Recognition of a helix and strand surface by a nanobody loop

A site built from both strand and helix poses two chemical problems at once. Exposed backbone groups need hydrogen-bond partners in the proper register, while the neighbouring side chains need a complementary shape and polarity. The IDEAL domain-containing protein from Bacillaceae presented such a site to a designed nanobody. All structures and binding effects described here came from computation, and none was measured.

Target sequence: MDVNGKIIQGEFDRINDEFVLNQVKHFTTQSTLNKDQMDSIYDYLMNHKDEEDGQILTLNEQMLVRLSQEESSQFIEDLNQIRDLYE

Starting nanobody: EVQLVESGGGLVQPGGSLRLSCAASGFTFEPMLDYWVRQAPGKGLEWVSEIKDDGSNPKYPQSVRGRFTISRDNAKNTLYLQMNSLRPEDTAVYYCAKDEVLSVGSITIRSGVVRGQGTLVTVSS

Folding the sequences together gives this model.
Amino acid sequence: MDVNGKIIQGEFDRINDEFVLNQVKHFTTQSTLNKDQMDSIYDYLMNHKDEEDGQILTLNEQMLVRLSQEESSQFIEDLNQIRDLYE
Amino acid sequence: EVQLVESGGGLVQPGGSLRLSCAASGFTFEPMLDYWVRQAPGKGLEWVSEIKDDGSNPKYPQSVRGRFTISRDNAKNTLYLQMNSLRPEDTAVYYCAKDEVLSVGSITIRSGVVRGQGTLVTVSS
Repeated sequence: MDVNGKIIQGEFDRINDEFVLNQVKHFTTQSTLNKDQMDSIYDYLMNHKDEEDGQILTLNEQMLVRLSQEESSQFIEDLNQIRDLYE
Repeated sequence: EVQLVESGGGLVQPGGSLRLSCAASGFTFEPMLDYWVRQAPGKGLEWVSEIKDDGSNPKYPQSVRGRFTISRDNAKNTLYLQMNSLRPEDTAVYYCAKDEVLSVGSITIRSGVVRGQGTLVTVSS
């Protein structure tokens, strides 16, 4: 099932109960996230949502993606929708 | 509480070397990532190097790989950046940072906050 958020895009695999993250902003990636990993990302971003300088992601140990505070909030919104898909 | 002070910057000719230091005071009980970033005049922040707080897994972007080496001295609680074969484009204010990080799978998330006053490196003939 395709998921198209404000900041991220990917596919939810209902058979394996996993989200395959395919894109963050305009950067293509491929990361498979189970429920615990998704919850960890969500909790980290929620605990840091008030940081004015935002966050820096490293994707596949190589690609740096900077998220502004606003973009981090949009990421949280996208993750919250995806978290409802897990069993 | 951890406090960080950068030092070791200065004026150097192209091809020269400098060693930057980042002295940390205080203690942390959580996993941390130590890193260097730089800001050239009129430009944004650029990641330069990172290392885990146990001294393992140093990483570099292609722009500095082979020229810069990050290391730690845990006895002195000090982070270092050895910069060799310096070029004019390495001119920047260099900042160190020490942040709590999340690492899950192939994703790492850390703060975008610059913490210190930095140390100026000028590479000019």

Residues were numbered sequentially along each chain, without an antibody scheme. The nanobody relied mainly on its third binding loop, CDR3, where Ser106, Thr108, Arg110 and Gly112 paired backbone to backbone with the target's Asn60, Thr58, Ile56 and Gly54. Between them, Ile107 lay against target Ser31, Leu33 and Leu59, and Ile109 against Tyr44, Leu45, Gln55 and Leu57. The binder's Leu102 and Val104 covered the target helix from Gln37 to Tyr44. Each mutant was made from, and compared with, the best design up to that point, called the reference.

If tested, T108W/R110Q should come out behind the reference. Besides its backbone pairing, binder Arg110 had rested on target Ile56 and hydrogen-bonded to Thr58. The mutant could not be placed reliably on the target, so the cost of a bulky indole could not be separated from that of losing arginine.

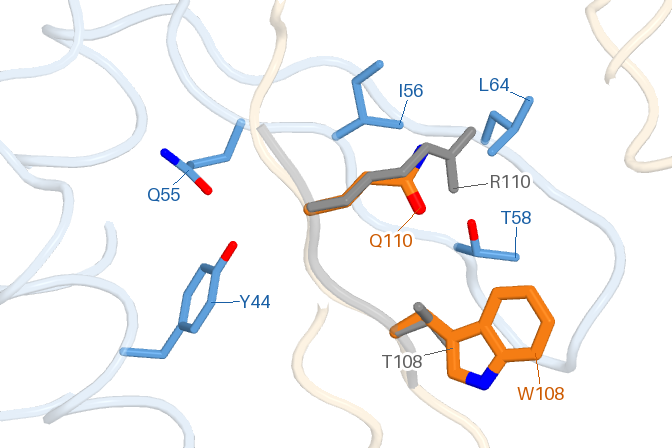
R110Q and T108W near target Ile56, Thr58 and Leu64, with old side chains gray, new ones orange and target residues blue. Each close-up shows one of several predicted models, with close polar atoms joined by dashes; only those that persist from model to model count as bonds in the text.

K59D/V101Y/R110W appeared detrimental to predicted binding. The binder's Lys59 and Val101 had only grazed target Glu61 and Tyr44, respectively. An aspartate near Glu61 might have been repelled, and Arg110 was again removed, but no dependable complex emerged to support either explanation.

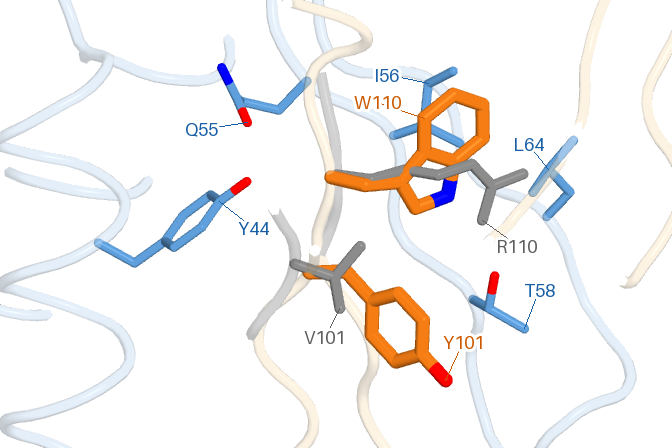
R110W and V101Y beside target Tyr44, Ile56 and Thr58.

Against the reference, L33I/S111T was predicted to make the nanobody a better binder. Ser111 had hydrogen-bonded to target Glu51, whereas Thr111 bonded to Tyr44 through both backbone and side chain and fitted against His48, Glu51 and Gln55. Threonine keeps a hydroxyl and adds a methyl group, which plausibly outweighed the loss of the neighbouring contacts with target Gly54 and Asp53. Binder residue 33 made no lasting contact in either form, although an indirect contribution remained possible. Both changes were carried forward.

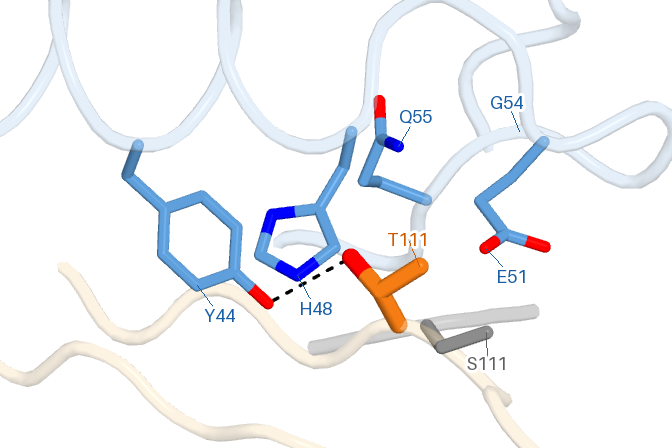
S111T among target Tyr44, His48, Glu51 and Gln55.

Carrying T108Y/T111Q, the nanobody was predicted to bind far worse than the new reference. Its position on the target became uncertain. Glutamine may have been too long for the niche that Thr111 occupied beside target Tyr44, and the change at 108 removed a β-branched residue well suited to a strand.

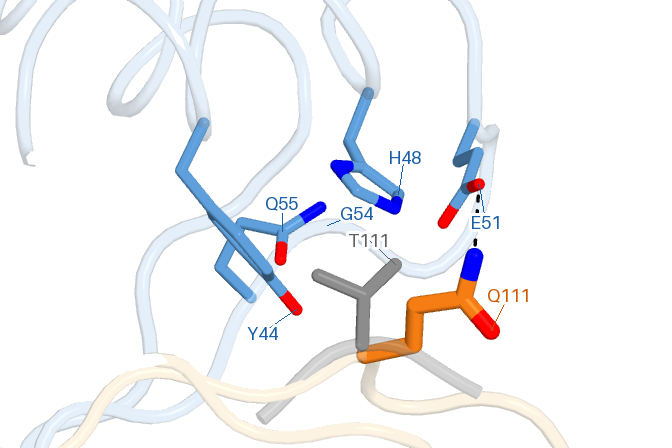
T111Q with target Tyr44, His48, Glu51 and Gln55.

The computed consequence of E100W/T111S was weakened binding. Trp100 kept the backbone bond to target Tyr44 and still leaned on His48, but lacked the glutamate's hydrogen bond to that histidine. Ser111 bonded to target Tyr44 and Gln55 without the threonine's close packing. Either loss could have mattered.

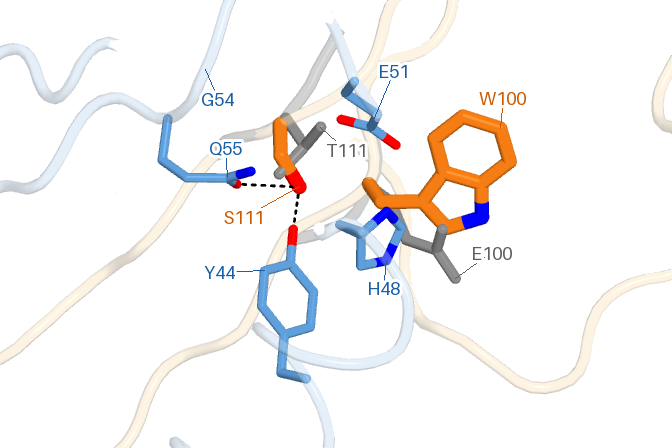
T111S and E100W near target Tyr44, His48 and Gln55.

In a test, E100S/T111S/V113L would be expected to fall far behind the reference. Ser100 retained only the backbone bond to target Tyr44. Ser111 hydrogen-bonded to target Tyr44, His48 and Glu51, and Leu113 settled against Glu51, yet neither serine packed against His48. Polar contacts apparently did not make up for that lost fit.

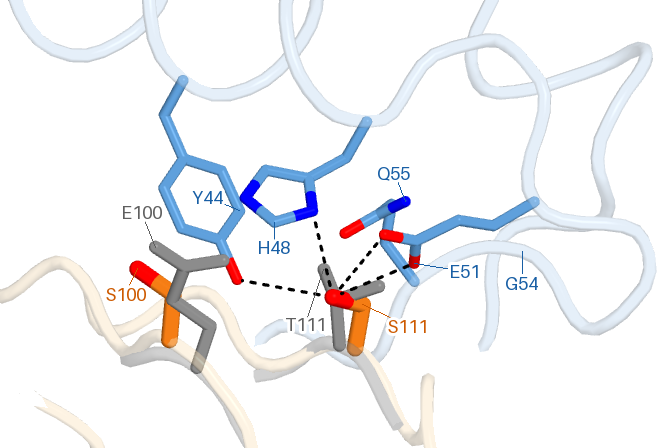
T111S and E100S near target Tyr44, His48 and Glu51.

Relative to the reference, R110N/T111V was predicted to leave a much poorer binder. No trustworthy binding geometry was found. Valine has nearly the shape of threonine but no hydroxyl to offer target Tyr44, which suggested that shape alone was insufficient at 111. Asparagine, a poor strand former, could also have disturbed the pairing with target Ile56.

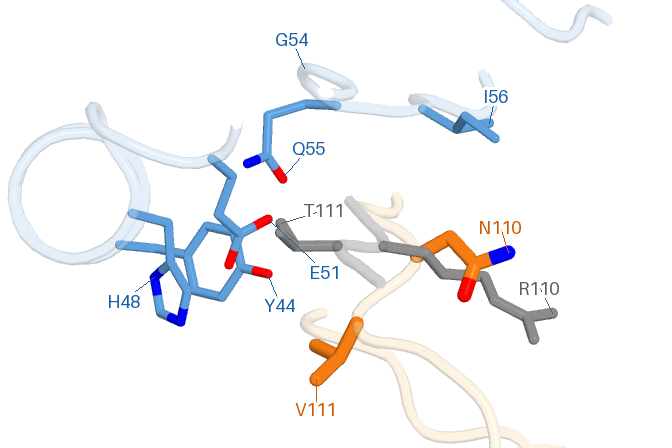
T111V and R110N beside target Tyr44, Gln55 and Ile56.

With G105I/S106A/I109T, the modelled nanobody bound far worse than the reference. Ser106 had hydrogen-bonded to target Ser31 and Asn60, and Ile109 had sat among Ile41, Tyr44, Leu45, Gln55 and Leu57. The changes removed a hydroxyl from a polar site, put one into a largely nonpolar site and restricted a flexible glycine position. Any of these could have hurt, and the mutant's own contacts remained unresolved.

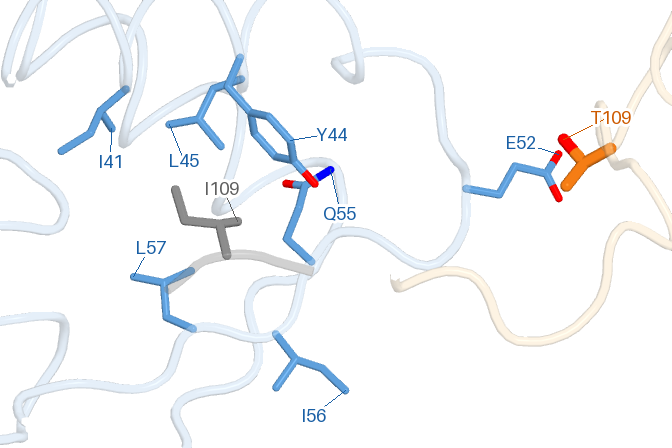
I109T, laid onto the reference pose, with target Ile41, Tyr44, Leu45 and Leu57.

The predicted consequence of E100D/G112E was strengthened binding. Asp100 preserved the glutamate's contacts with target Tyr44 and His48 and also packed against Tyr44, so the shorter side chain may have fitted the helix more closely. Glu112, like the glycine before it, scarcely reached target Glu51, and its share of the gain was unclear. This mutant became the reference.

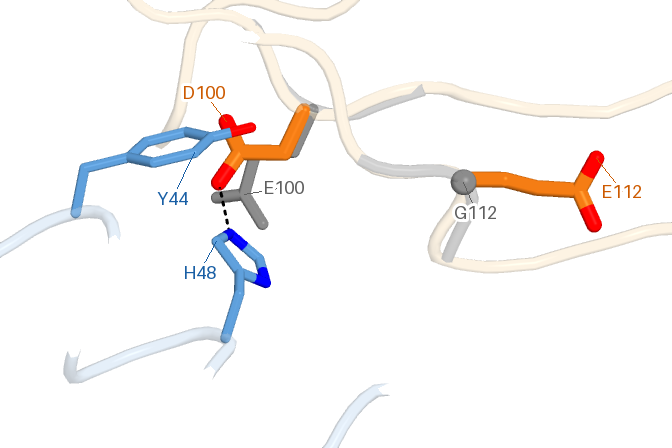
E100D and G112E with target Tyr44 and His48.

If tested, T108L/R110Y should trail the reference. Both backbone bonds, to target Thr58 and Ile56, survived, and Tyr110 even added packing against Ile56. The contacts therefore did not explain the decline.

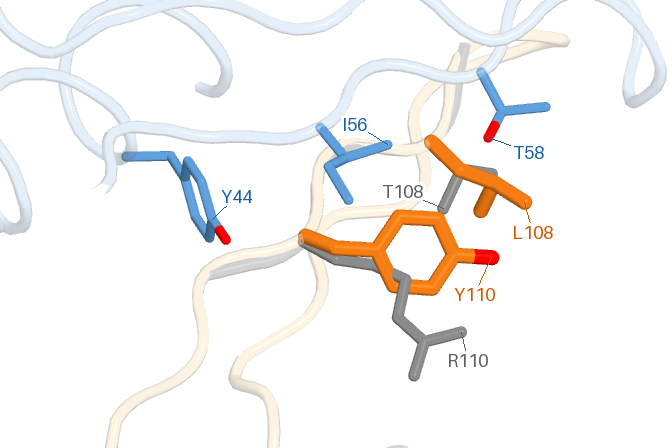
R110Y and T108L alongside target Tyr44, Ile56 and Thr58.

L102W/S106H appeared strongly detrimental to modelled binding. Trp102 covered target Ser40, Ile41 and Tyr44, as leucine had. His106 kept the backbone pairing with target Asn60 but lost the serine's side-chain bonds to Ser31 and Asn60. Elsewhere, binder Asp100 lost its bond to His48 and traded its backbone bond to Tyr44 for a side-chain one, while Ile109 lost its backbone bond to Tyr44. The larger rings may have shifted the loop.

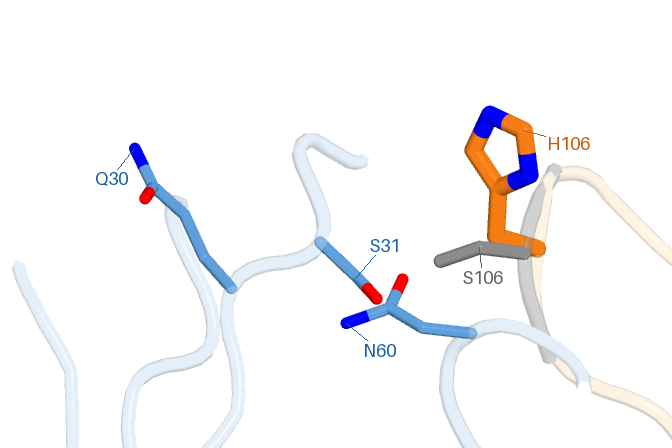
S106H next to target Gln30, Ser31 and Asn60.

Against the reference, S106L/T111K was predicted to give a far poorer binder. Both changes replaced a small hydroxyl residue, one bonded to target Ser31 and Asn60, the other to Tyr44 and Gln55. Lysine could in principle have paired with nearby target Glu51, but the complex was too uncertain to show any such compensation.

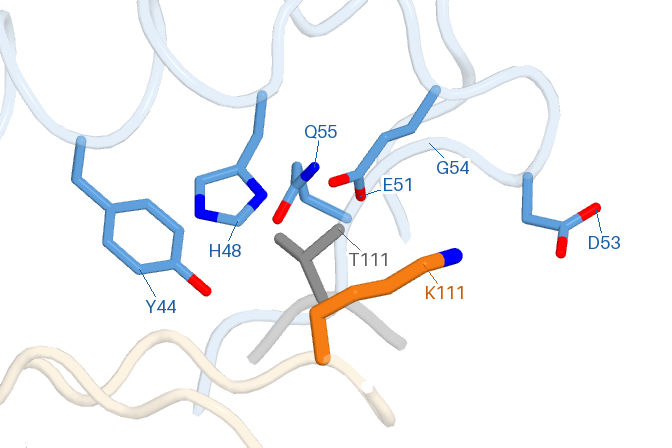
T111K among target Tyr44, His48, Glu51 and Asp53.

Carrying S106Q/T111E, the nanobody was expected to bind much worse than the reference. Again it found no well-defined placement. Both new side chains could form hydrogen bonds, which suggested that length mattered as well as polarity. Glu111 may also have been repelled by target Glu51.

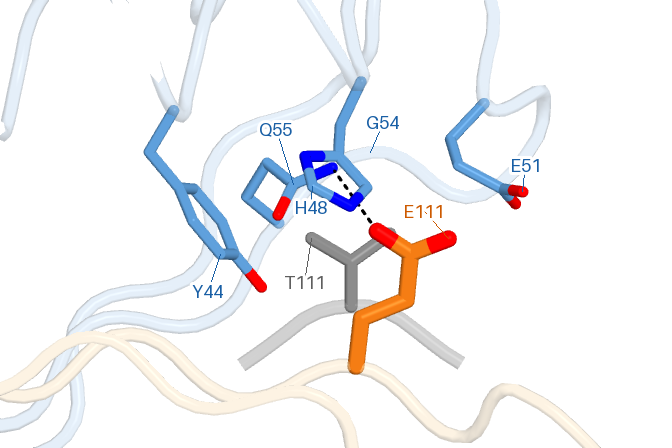
T111E with target Tyr44, His48, Glu51 and Gln55.

The computed consequence of D100A/S106T/V113I was stronger binding. Thr106 kept the bonds to target Ser31 and Asn60, packed against Asn60 and extended the backbone pairing to Glu61. Ala100 held on to target Tyr44 but released His48, which gained a hydrogen bond from Glu30 in the binder's CDR1. Ile113 remained at the margin. Threonine's added contacts offered a plausible reason, although no change was isolated, and all three entered the reference.

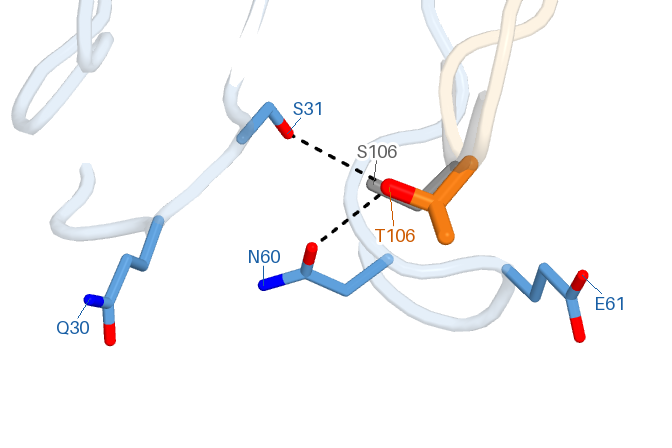
S106T beside target Ser31, Asn60 and Glu61.

Put to a test, A100L/G105S should come out far behind the reference. Leu100 packed against target His48 instead of Tyr44, and Ser105 bonded to the backbone of target Thr32. Meanwhile the binder's Glu30, Thr106 and Ile109 lost their bonds to His48, Glu61 and Tyr44, respectively. The new local contacts seemed to come at the expense of the wider fit.

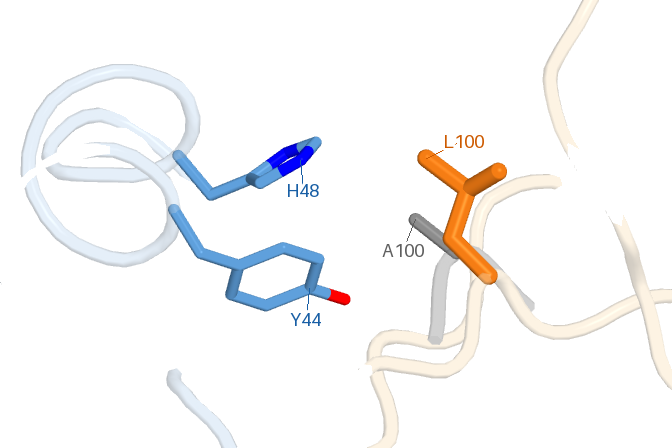
A100L with target Tyr44 and His48.

G105K/I113R appeared unfavorable for predicted binding. Both positions had been peripheral. Lys105 now bonded to the backbone of target Thr32 and lay against Gln37, and Arg113 formed a salt bridge with Glu51. However, binder Thr106 lost its pairing with target Glu61, and the new polar contacts may have repaid little of the cost of displacing water.

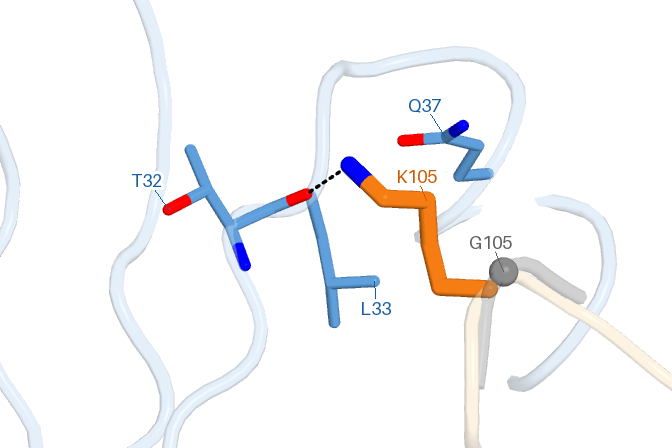
G105K near target Thr32, Leu33 and Gln37.

Compared with the reference, I107N/T108F/I109L was predicted to leave a much weaker binder. The changes replaced both isoleucines facing the target's nonpolar surface and the strand residue between them, and no reliable arrangement resulted. An amide beside target Leu33 and Leu59 was a likely liability, though the altered shapes at 108 and 109 could have contributed.

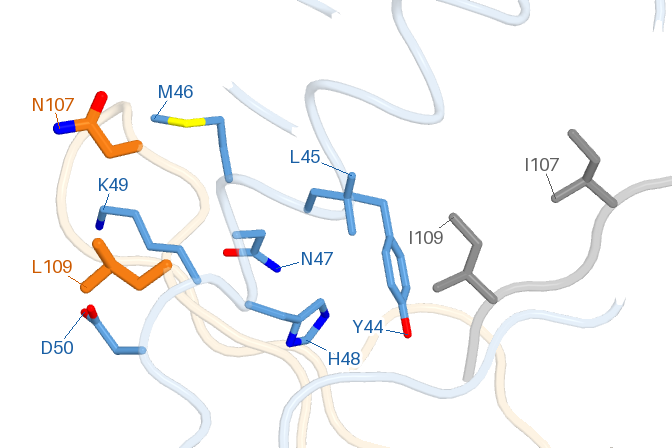
I109L and I107N, laid onto the reference pose, with target Tyr44, Leu45 and His48.

Bearing L102D/I107T, the modelled nanobody bound far worse than the reference. Leu102 had covered target Ser40, Ile41 and Tyr44, and Ile107 had covered Ser31, Leu33 and Leu59. Burying a carboxylate or a hydroxyl against these largely nonpolar patches was probably costly, although the mutant could not be positioned well enough to tell.

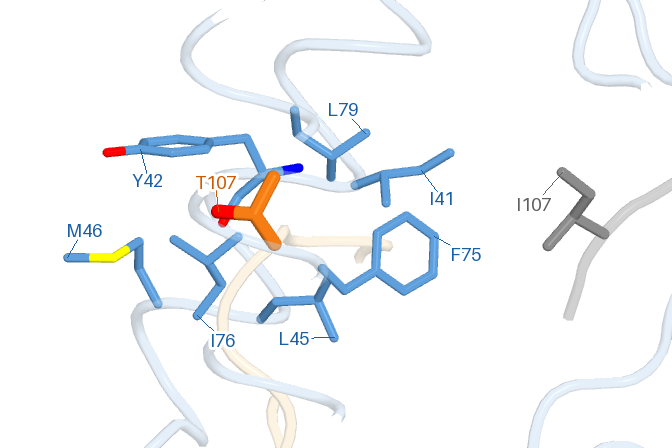
I107T, laid onto the reference pose, with target Ile41, Tyr42, Leu45 and Phe75.

The predicted consequence of E30G/G105S was weakened binding. Gly30 gave up the hydrogen bond to target His48. Ser105 again reached the backbone of target Thr32, and binder Thr106 again lost its pairing with Glu61. That loss accompanied both serine and lysine at 105, suggesting that glycine permitted the backbone shape needed for the extended pairing.

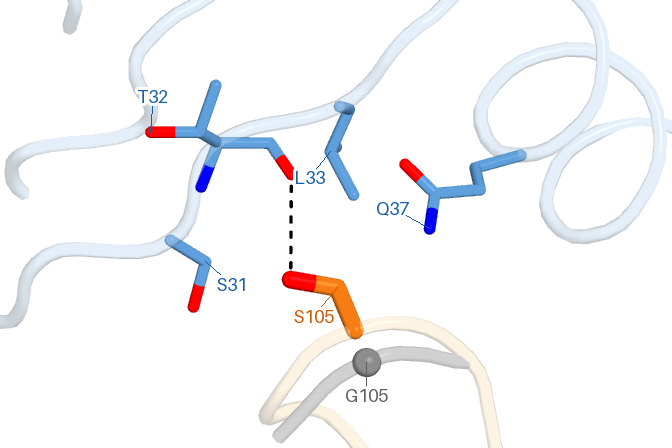
G105S beside target Ser31, Thr32, Leu33 and Gln37.

The best design overall was thus the reference established by D100A/S106T/V113I. It differed from the start by L33I/E100A/S106T/S111T/G112E/V113I, was predicted to bind far better, and had a confidently modelled interface.

Final nanobody: EVQLVESGGGLVQPGGSLRLSCAASGFTFEPMIDYWVRQAPGKGLEWVSEIKDDGSNPKYPQSVRGRFTISRDNAKNTLYLQMNSLRPEDTAVYYCAKDAVLSVGTITIRTEIVRGQGTLVTVSS

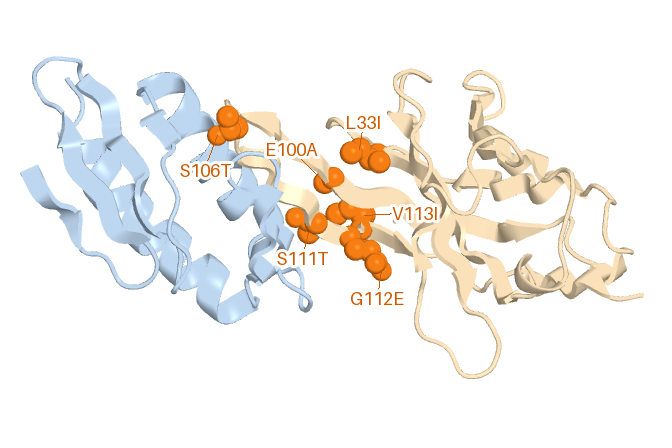
The whole final complex, with the target pale blue, the binder pale orange and the side chains that differ from the start as orange spheres.

The predictions favored a CDR3 that paired its backbone at 106, 108 and 110 with the target segment from Ile56 to Glu61, while the aliphatic Leu102, Val104, Ile107 and Ile109 covered the adjoining nonpolar surface. At binder positions 106 and 111 they favored threonine, whose compact side chain both packed and hydrogen-bonded, near target Asn60 at one end and Tyr44 and Gln55 at the other. Alanine or aspartate at 100 fitted against target Tyr44, with an acidic binder residue at 30 or 100 partnering His48. The binder's Gly105, Thr108 and Arg110 were best retained. Ile33, Glu112 and Ile113 had no evident role, and Glu112 lay close to the like charge of target Asp53.

Because every mutant combined changes, these preferences remained inferences. The predictions disfavored polar replacements at 102, 107 and 109, long side chains at 106 or 111, and bulky hydrophobic ones at 100 or 108. They also disfavored new hydrogen bonds or salt bridges at the rim when these came with a loss of backbone pairing.